The target was a rhodanese-related sulfurtransferase.

Target sequence: MEEVDTVALITAWESGAPVLDVREDYEYIRGHVPGARSIPLPELSARVGEVPPGETVYVICASGNRSKRGAEILESAGRSAVSVAGGTRAWVSAGREVRRGPTP

Starting nanobody sequence: QVQLVETGGGLVQPGGSLRLSCTASGFTFGDYWMNWVRQAPGKGLEWLSGILIADGEIYYADSVKGRFTISRDNAKNTLYLQMNSLQPDDTAVYFCAKERVTVGFSGIPDKDDYYWGQGTQVTVSS

Here is the predicted structure of the unmutated complex.
Amino acid sequence: MEEVDTVALITAWESGAPVLDVREDYEYIRGHVPGARSIPLPELSARVGEVPPGETVYVICASGNRSKRGAEILESAGRSAVSVAGGTRAWVSAGREVRRGPTP
Amino acid sequence: QVQLVETGGGLVQPGGSLRLSCTASGFTFGDYWMNWVRQAPGKGLEWLSGILIADGEIYYADSVKGRFTISRDNAKNTLYLQMNSLQPDDTAVYFCAKERVTVGFSGIPDKDDYYWGQGTQVTVSS
Repeated sequence: MEEVDTVALITAWESGAPVLDVREDYEYIRGHVPGARSIPLPELSARVGEVPPGETVYVICASGNRSKRGAEILESAGRSAVSVAGGTRAWVSAGREVRRGPTP
Repeated sequence: QVQLVETGGGLVQPGGSLRLSCTASGFTFGDYWMNWVRQAPGKGLEWLSGILIADGEIYYADSVKGRFTISRDNAKNTLYLQMNSLQPDDTAVYFCAKERVTVGFSGIPDKDDYYWGQGTQVTVSS
């Protein structure tokens, strides 16, 4: 399982890379990376089919812990995935906008 | 100390309505995002709706949009969920949830930064 920092995420995000948020729904609606899809970690194994194949997916959570497990689940299912160190908190600390509510 | 007490659950027939209440104490109620979340038998938590400090930011999950209405009465320290057109799939324990930090705080809360009530059972059955 590969881990990347917020700078790498920003570069990938600007290029349209898929971002997957594995926090719970009530965390996601509070604020998330714009465009990030929501699949809570306990549901991820059953919902891997919703993750687009063919691109490395940037897996994010609040602080970088749950996203490591999320990336491992995706890799076990044949997806390319990396975990974002520092999570959504680091994204906000870098001065980046978040979107609120249930939509990407 | 924070306390959240949900009431108003019960048994209702399909198509019926219920109004849930969550009475809060131990904090300044109006300073916090408040949420309704449910857990159906054998299922994980499903977020339903949230209401922010700013009254113009109310959100609903697609599964309940148009049927459920969240509201709050800050003078009574009470959060409400009006549930209409209830279906058997709405059977669950319903919880209100409060963030441990205020919305104006610069941090992003995680799952460990929430307080939960004890829940109230809603059963939708013929």

All structures and effects on binding described here were computed, not measured.

The first step combined F105W, P109S and D110W in the nanobody's CDR3 loop (numbered sequentially along the chain). The bottom line was far poorer predicted binding. F105 had grazed target R30, P109 had rested against that arginine, and D110 had formed a salt bridge with target R89. The variant could not be placed reliably, so its contacts were unknown. Losing proline's rigidity or the negative charge may have hurt. The starting design remained the baseline, the best design so far.

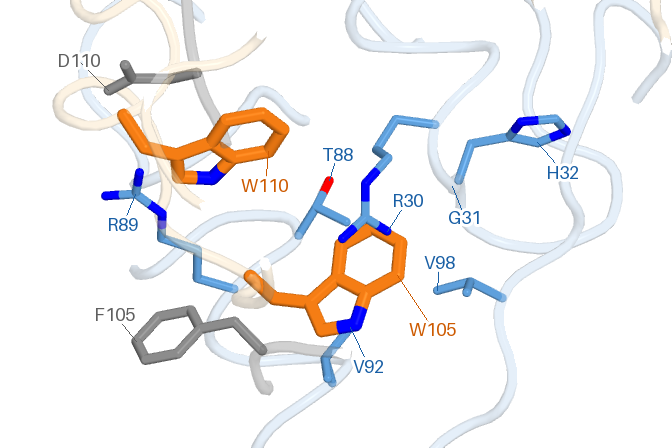
Overlay of F105W and D110W near target R30 and R89, with old side chains gray, new ones orange and target residues blue. Throughout, dashed lines are the polar contacts of just the one model drawn; some don't hold up in repeat predictions, and the text doesn't count them.

Owing to Y59Q and I108Y, the modelled complex weakened sharply. Y59, in CDR2, had lain against target R100, G101 and P102, while I108 had fitted against target T88 and V92 and made a backbone hydrogen bond to target R89. No dependable pose emerged. Glutamine lacks tyrosine's flat ring, and tyrosine may be too large for isoleucine's place, so either change could have been responsible.

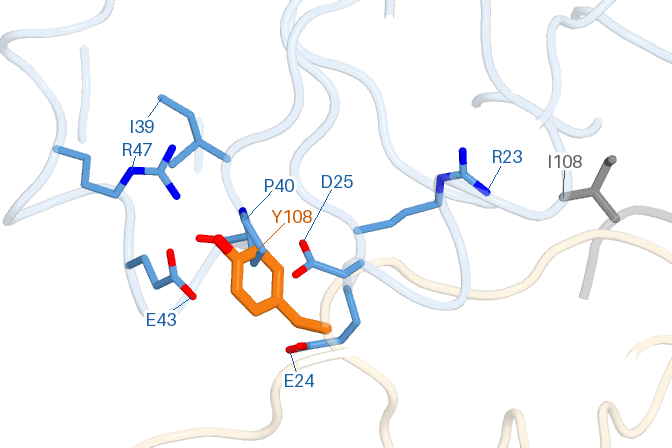
Overlay of I108Y, with target R23, E24 and D25.

Next came I108A with D110I. Relative to the baseline, predicted affinity was greatly lowered. Alanine removed most of the side chain that had met target T88 and V92, and isoleucine could not replace the charge that had paired with target R89. With the variant's position uncertain, the two losses could not be told apart.

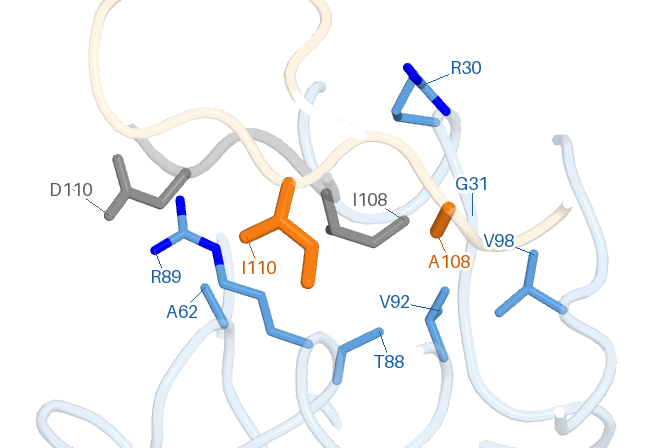
Overlay of I108A and D110I near target T88, R89 and V92.

After W33V and P109D, the interface was predicted to be far less stable. W33, in CDR1, had spread across target I29, R30 and R100, a span that valine is too small to cover. Aspartate at 109 might seem a natural partner for target R30, but it also removed the proline ring that had leaned on that residue. No convincing arrangement replaced the old one.

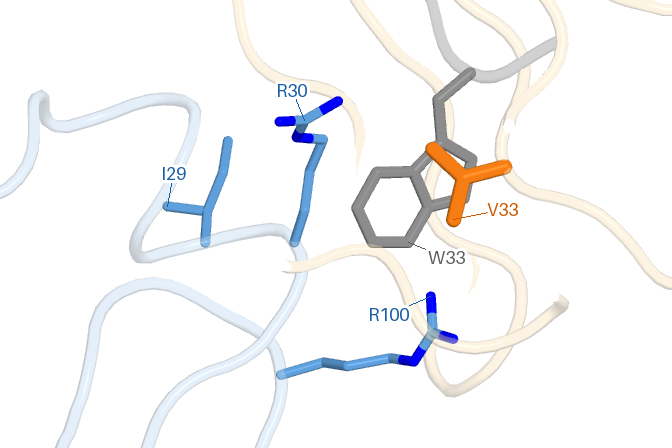
W33V beside target I29, R30 and R100.

S106D, G107N and Y114H, set against the baseline, came out far worse in prediction. S106 and G107 had only brushed target V92 and R30, respectively, whereas Y114 had both contacted target Y26 and hydrogen-bonded to its backbone. The shorter histidine might not reach as far, though without a trustworthy pose the other changes remained suspects too.

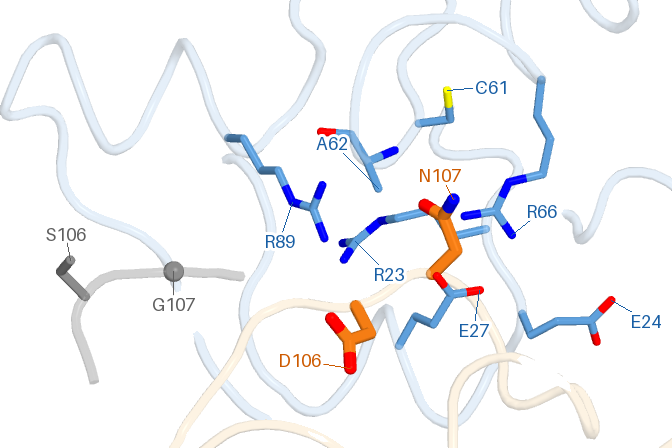
Overlay of S106D and G107N, with target E27, R66 and R89.

For G104S with F105D, the upshot was much improved predicted binding. The contacts explained little of this. Position 104 had no steady partner before or after, and D105 gave up phenylalanine's faint touch on target R30, although binder I108 now also pressed against target R89. Trading a little-used hydrophobic ring for a negative charge may have suited this arginine-rich surface or favored a useful loop shape. Both changes entered the baseline.

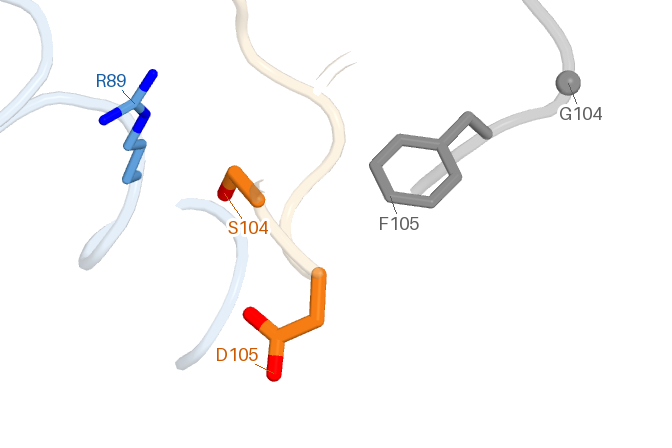
Overlay of G104S and F105D, with target R89.

With S106N, G107Y and I108V, the modelled complex held about as well as before. N106 skimmed target V92 as serine had. Y107 lightly touched target R30 and R89 but lacked the backbone hydrogen bond that G107 made to R30 in the baseline. V108 kept isoleucine's contacts with target T88, R89 and V92, suggesting that a slightly smaller branched hydrophobe sufficed. The changes were not carried forward.

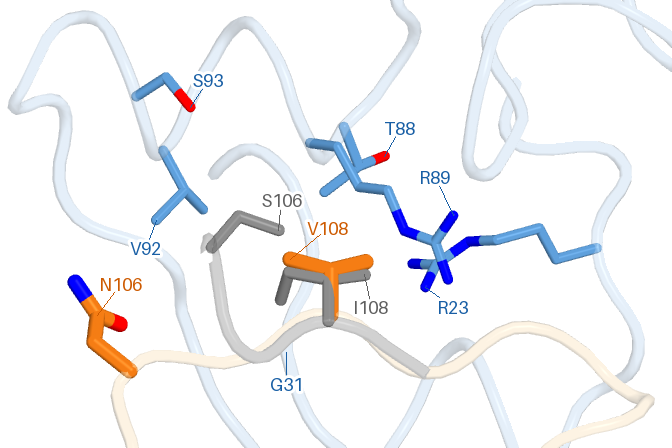
I108V and S106N near target T88, R89 and V92.

Consider Y59F with S104G. Predicted affinity was neither clearly raised nor lowered, and the baseline stood. F59 still lay along target R100, G101 and P102, so the ring seemed to matter more than the hydroxyl. Position 104 again had no lasting contact. Its uneventful return to glycine pointed to F105D as the likelier source of the earlier gain.

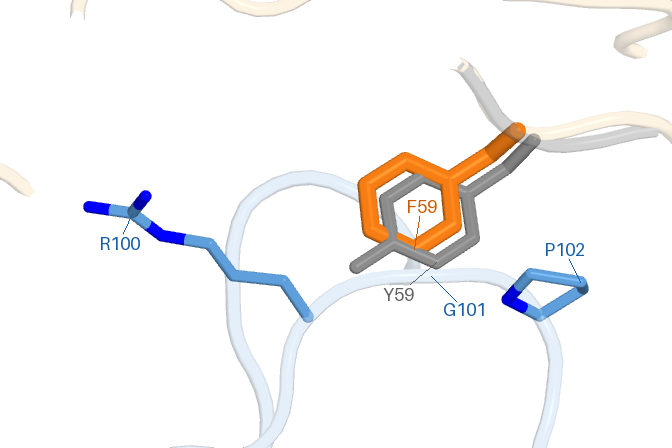
Y59F beside target R100, G101 and P102.

The computed interface after I108V and D113W was much less stable. Valine had already preserved the contacts at 108 in another variant, so suspicion fell on D113W. It replaced an aspartate that formed a salt bridge to target R89 with a bulky, uncharged ring. The nanobody no longer had a well-defined position.

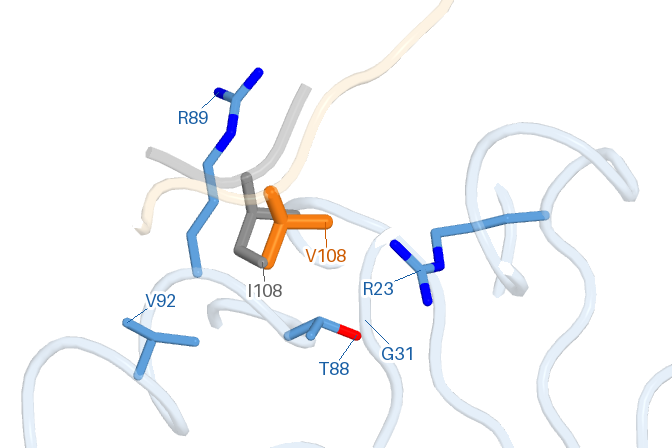
I108V near target T88, R89 and V92.

Compared with the baseline, L52F with I108T was predicted to be far worse. L52, in CDR2, had been only in glancing contact with target R100, while I108 had sat against target T88, R89 and V92. Threonine resembles valine in shape but carries a hydroxyl, which may suit that patch poorly. Phenylalanine could also have crowded CDR2, and there was no reliable structure to settle the question.

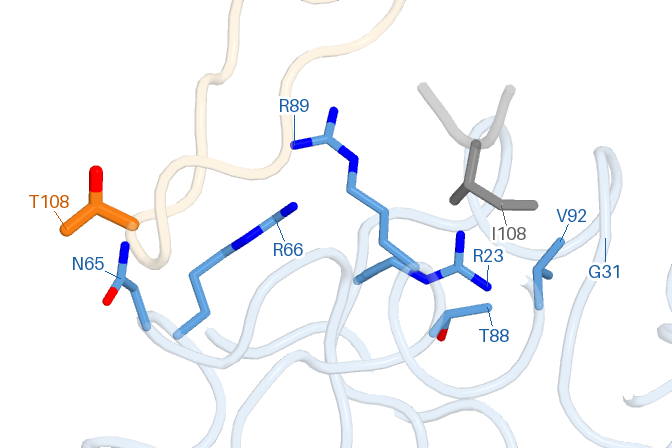
Overlay of I108T near target T88, R89 and V92.

The verdict on S106D with P109Y was much poorer predicted binding. S106 had been at the fringe of target V92 and P109 had lain against target R30, but their replacements could not be located with confidence. Serine, aspartate and tyrosine at 109 had now all accompanied large losses. That hinted at a role for proline in shaping CDR3, although it had never been changed alone.

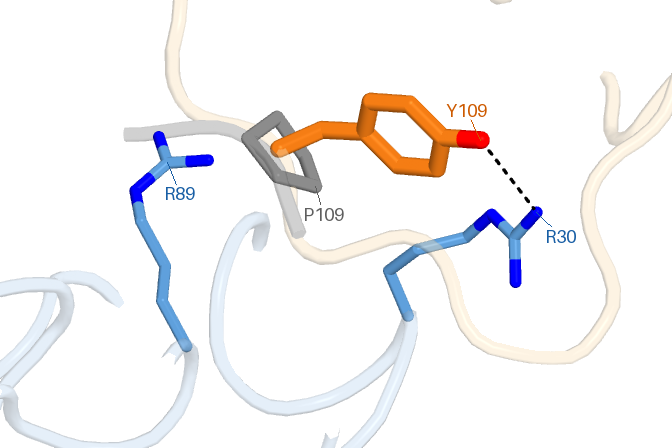
P109Y with target R30 and R89.

As a result of V103Y, D105P and D113W, the predicted complex weakened greatly. Neither V103 nor D105 had held a steady contact, and the variant found no clear pose. Removing the bridge from D113 to target R89 was again a plausible cause, but proline at 105 also took away a charge and constrained the backbone. Nothing could be concluded about any one change.

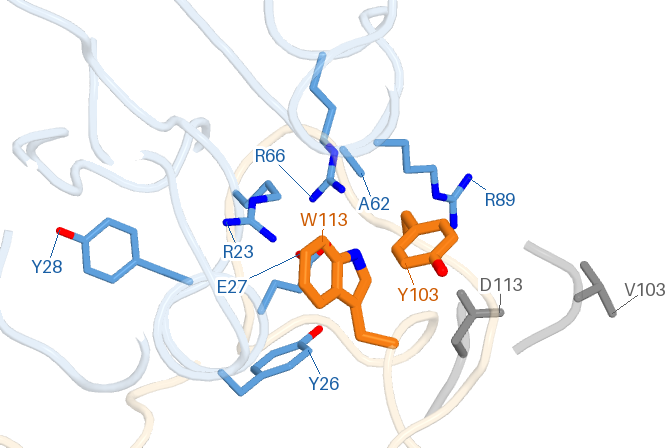
Overlay of V103Y and D113W, with target Y26, E27 and R89.

Take Y59T with P109D. Expected affinity fell far below the baseline's, and the binding geometry was left unresolved. Unlike phenylalanine, threonine offered no ring to lay along target R100, G101 and P102. Aspartate again displaced the proline next to target R30, so both changes plausibly removed useful packing.

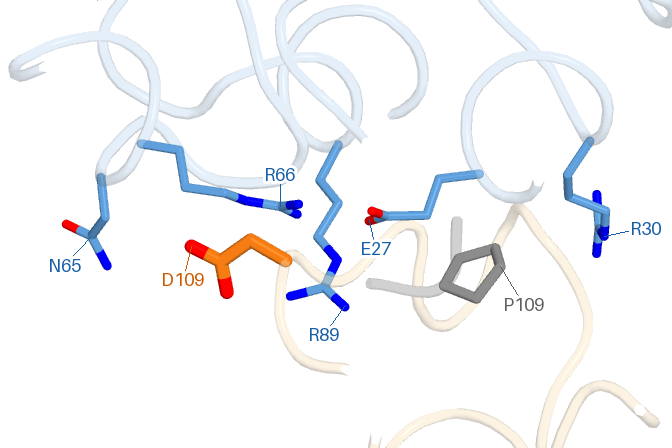
Overlay of P109D, with target E27, R30 and R89.

Following G107D, I108V and D113W, the interface was modelled as far less stable. G107 had made a backbone hydrogen bond to target R30, and both I108 and D113 had engaged target R89. The new contacts could not be determined. Every variant carrying D113W had fared badly, which strengthened the case for aspartate there without separating lost charge from added bulk.

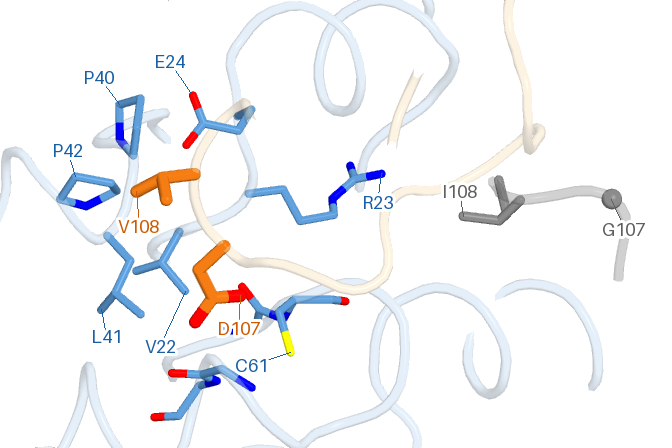
Overlay of G107D and I108V, with target R23, C61 and R66.

E57R with S106F, judged against the baseline, gave a far worse prediction. E57, in CDR2, had formed a salt bridge with target R100, and arginine would be expected to turn that attraction into repulsion. Phenylalanine also added bulk where S106 had just reached target V92. Charge reversal was the simpler explanation, though no credible pose was available to support it.

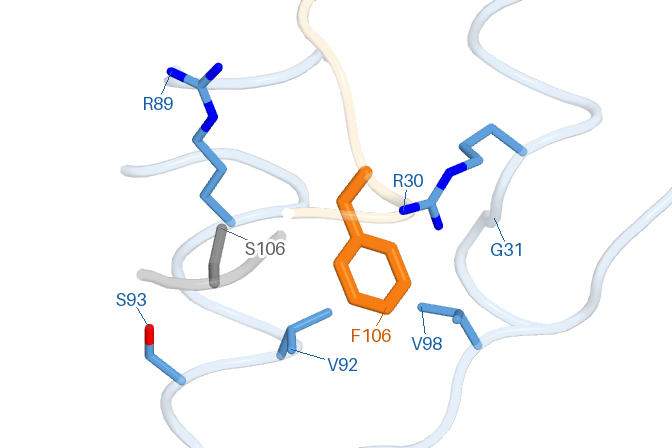
Overlay of S106F near target R89, V92 and S93.

The bottom line on V103Y, S106N and G107Y was improved predicted binding. Where V103 had lacked a steady partner, Y103 lay against target R30 and R100 and hydrogen-bonded to R100. Tyrosine suits arginines because it offers both an aromatic face and a polar hydroxyl. N106 still grazed target V92, and Y107 kept the backbone hydrogen bond to target R30. Elsewhere, binder S104 gained a backbone hydrogen bond to that arginine, while Y114 lost its bond to the backbone of target Y26.

S106N and G107Y had made little difference alongside I108V, so V103Y was the likeliest contributor. Its earlier poor showing probably reflected its companions, D105P and D113W. All three new changes joined the baseline.

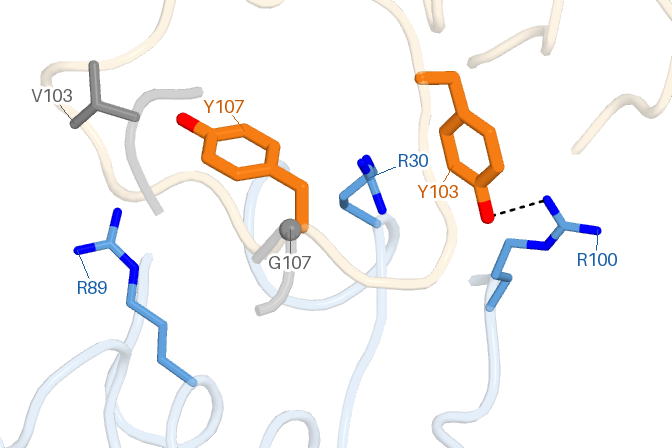
Overlay of V103Y and G107Y near target R30, R89 and R100.

Owing to Y107G and K111A, the computed complex weakened markedly. Here the new contacts could be read. A111 retained the backbone hydrogen bond to target E27 but lost the packing that lysine's long side chain had made with target R66. G107 only brushed target R30, and the hydrogen bonds from binder positions 104 and 107 to R30 disappeared, as did that from Y103 to target R100. Closer contact between N106 and target V92, and a restored bond from Y114 to target Y26, did not compensate. Since glycine had served at 107 in earlier baselines, K111A seemed the likelier cause, though Y107 may have helped to position Y103.

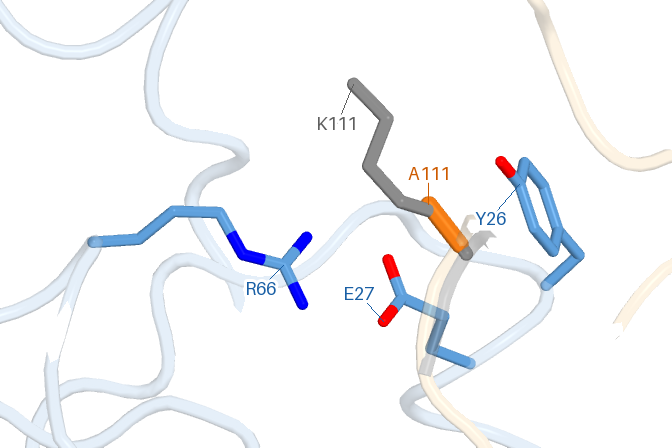
K111A near target Y26, E27 and R66.

Consider Y59I, D110Y and Y114F. Predicted affinity dropped far below the baseline's, with no secure placement on the target. Isoleucine removed the ring that had covered target R100, G101 and P102. D110 by then only skirted target E27, A62, R66 and R89, but tyrosine there added bulk and removed a charge near arginines. Phenylalanine could in principle have preserved the packing of Y114 against target Y26, making the other two changes more suspect.

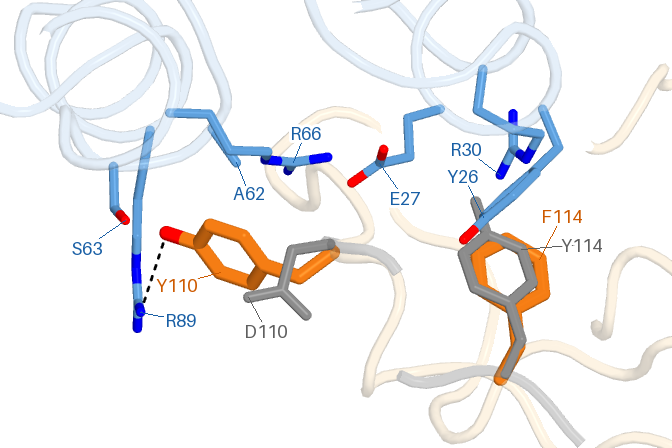
D110Y and Y114F near target Y26, E27, R66 and R89.

The best design overall carried V103Y, G104S, F105D, S106N and G107Y. It was predicted to bind far better than the starting nanobody, with moderate confidence in the modelled interface.

Final nanobody sequence: QVQLVETGGGLVQPGGSLRLSCTASGFTFGDYWMNWVRQAPGKGLEWLSGILIADGEIYYADSVKGRFTISRDNAKNTLYLQMNSLQPDDTAVYFCAKERVTYSDNYIPDKDDYYWGQGTQVTVSS

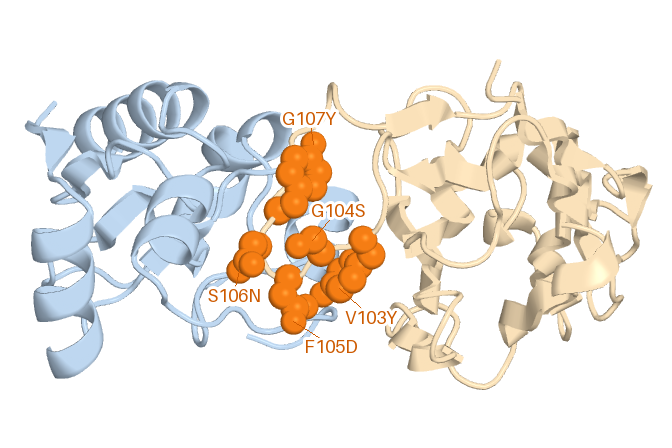
The whole final complex, with the target pale blue, the binder pale orange and side chains that differ from the start shown as orange spheres.

The predictions favored a binder that met the target's arginines with acids and aromatic rings. Binder E57, E99 and D113 paired with target R100, R30 and R89, respectively, while W33 and Y103 lay against both R30 and R100. They also favored an aromatic ring at binder position 59, isoleucine or valine at 108, proline at 109 and lysine's long side chain at 111. Binder Y114 and the untested framework residues W47 and W116 gathered around target Y26.

The room for predicted improvement lay in the loosely engaged stretch of CDR3 from 103 to 107, most plausibly through tyrosine at 103 and aspartate at 105. Because changes always came in groups, these preferences remained inferences. On that footing, the predictions argued against removing the acids at binder positions 57, 110 and 113, giving up the rings at 33 and 59, replacing P109, shortening K111, or making position 108 tiny, polar or bulky.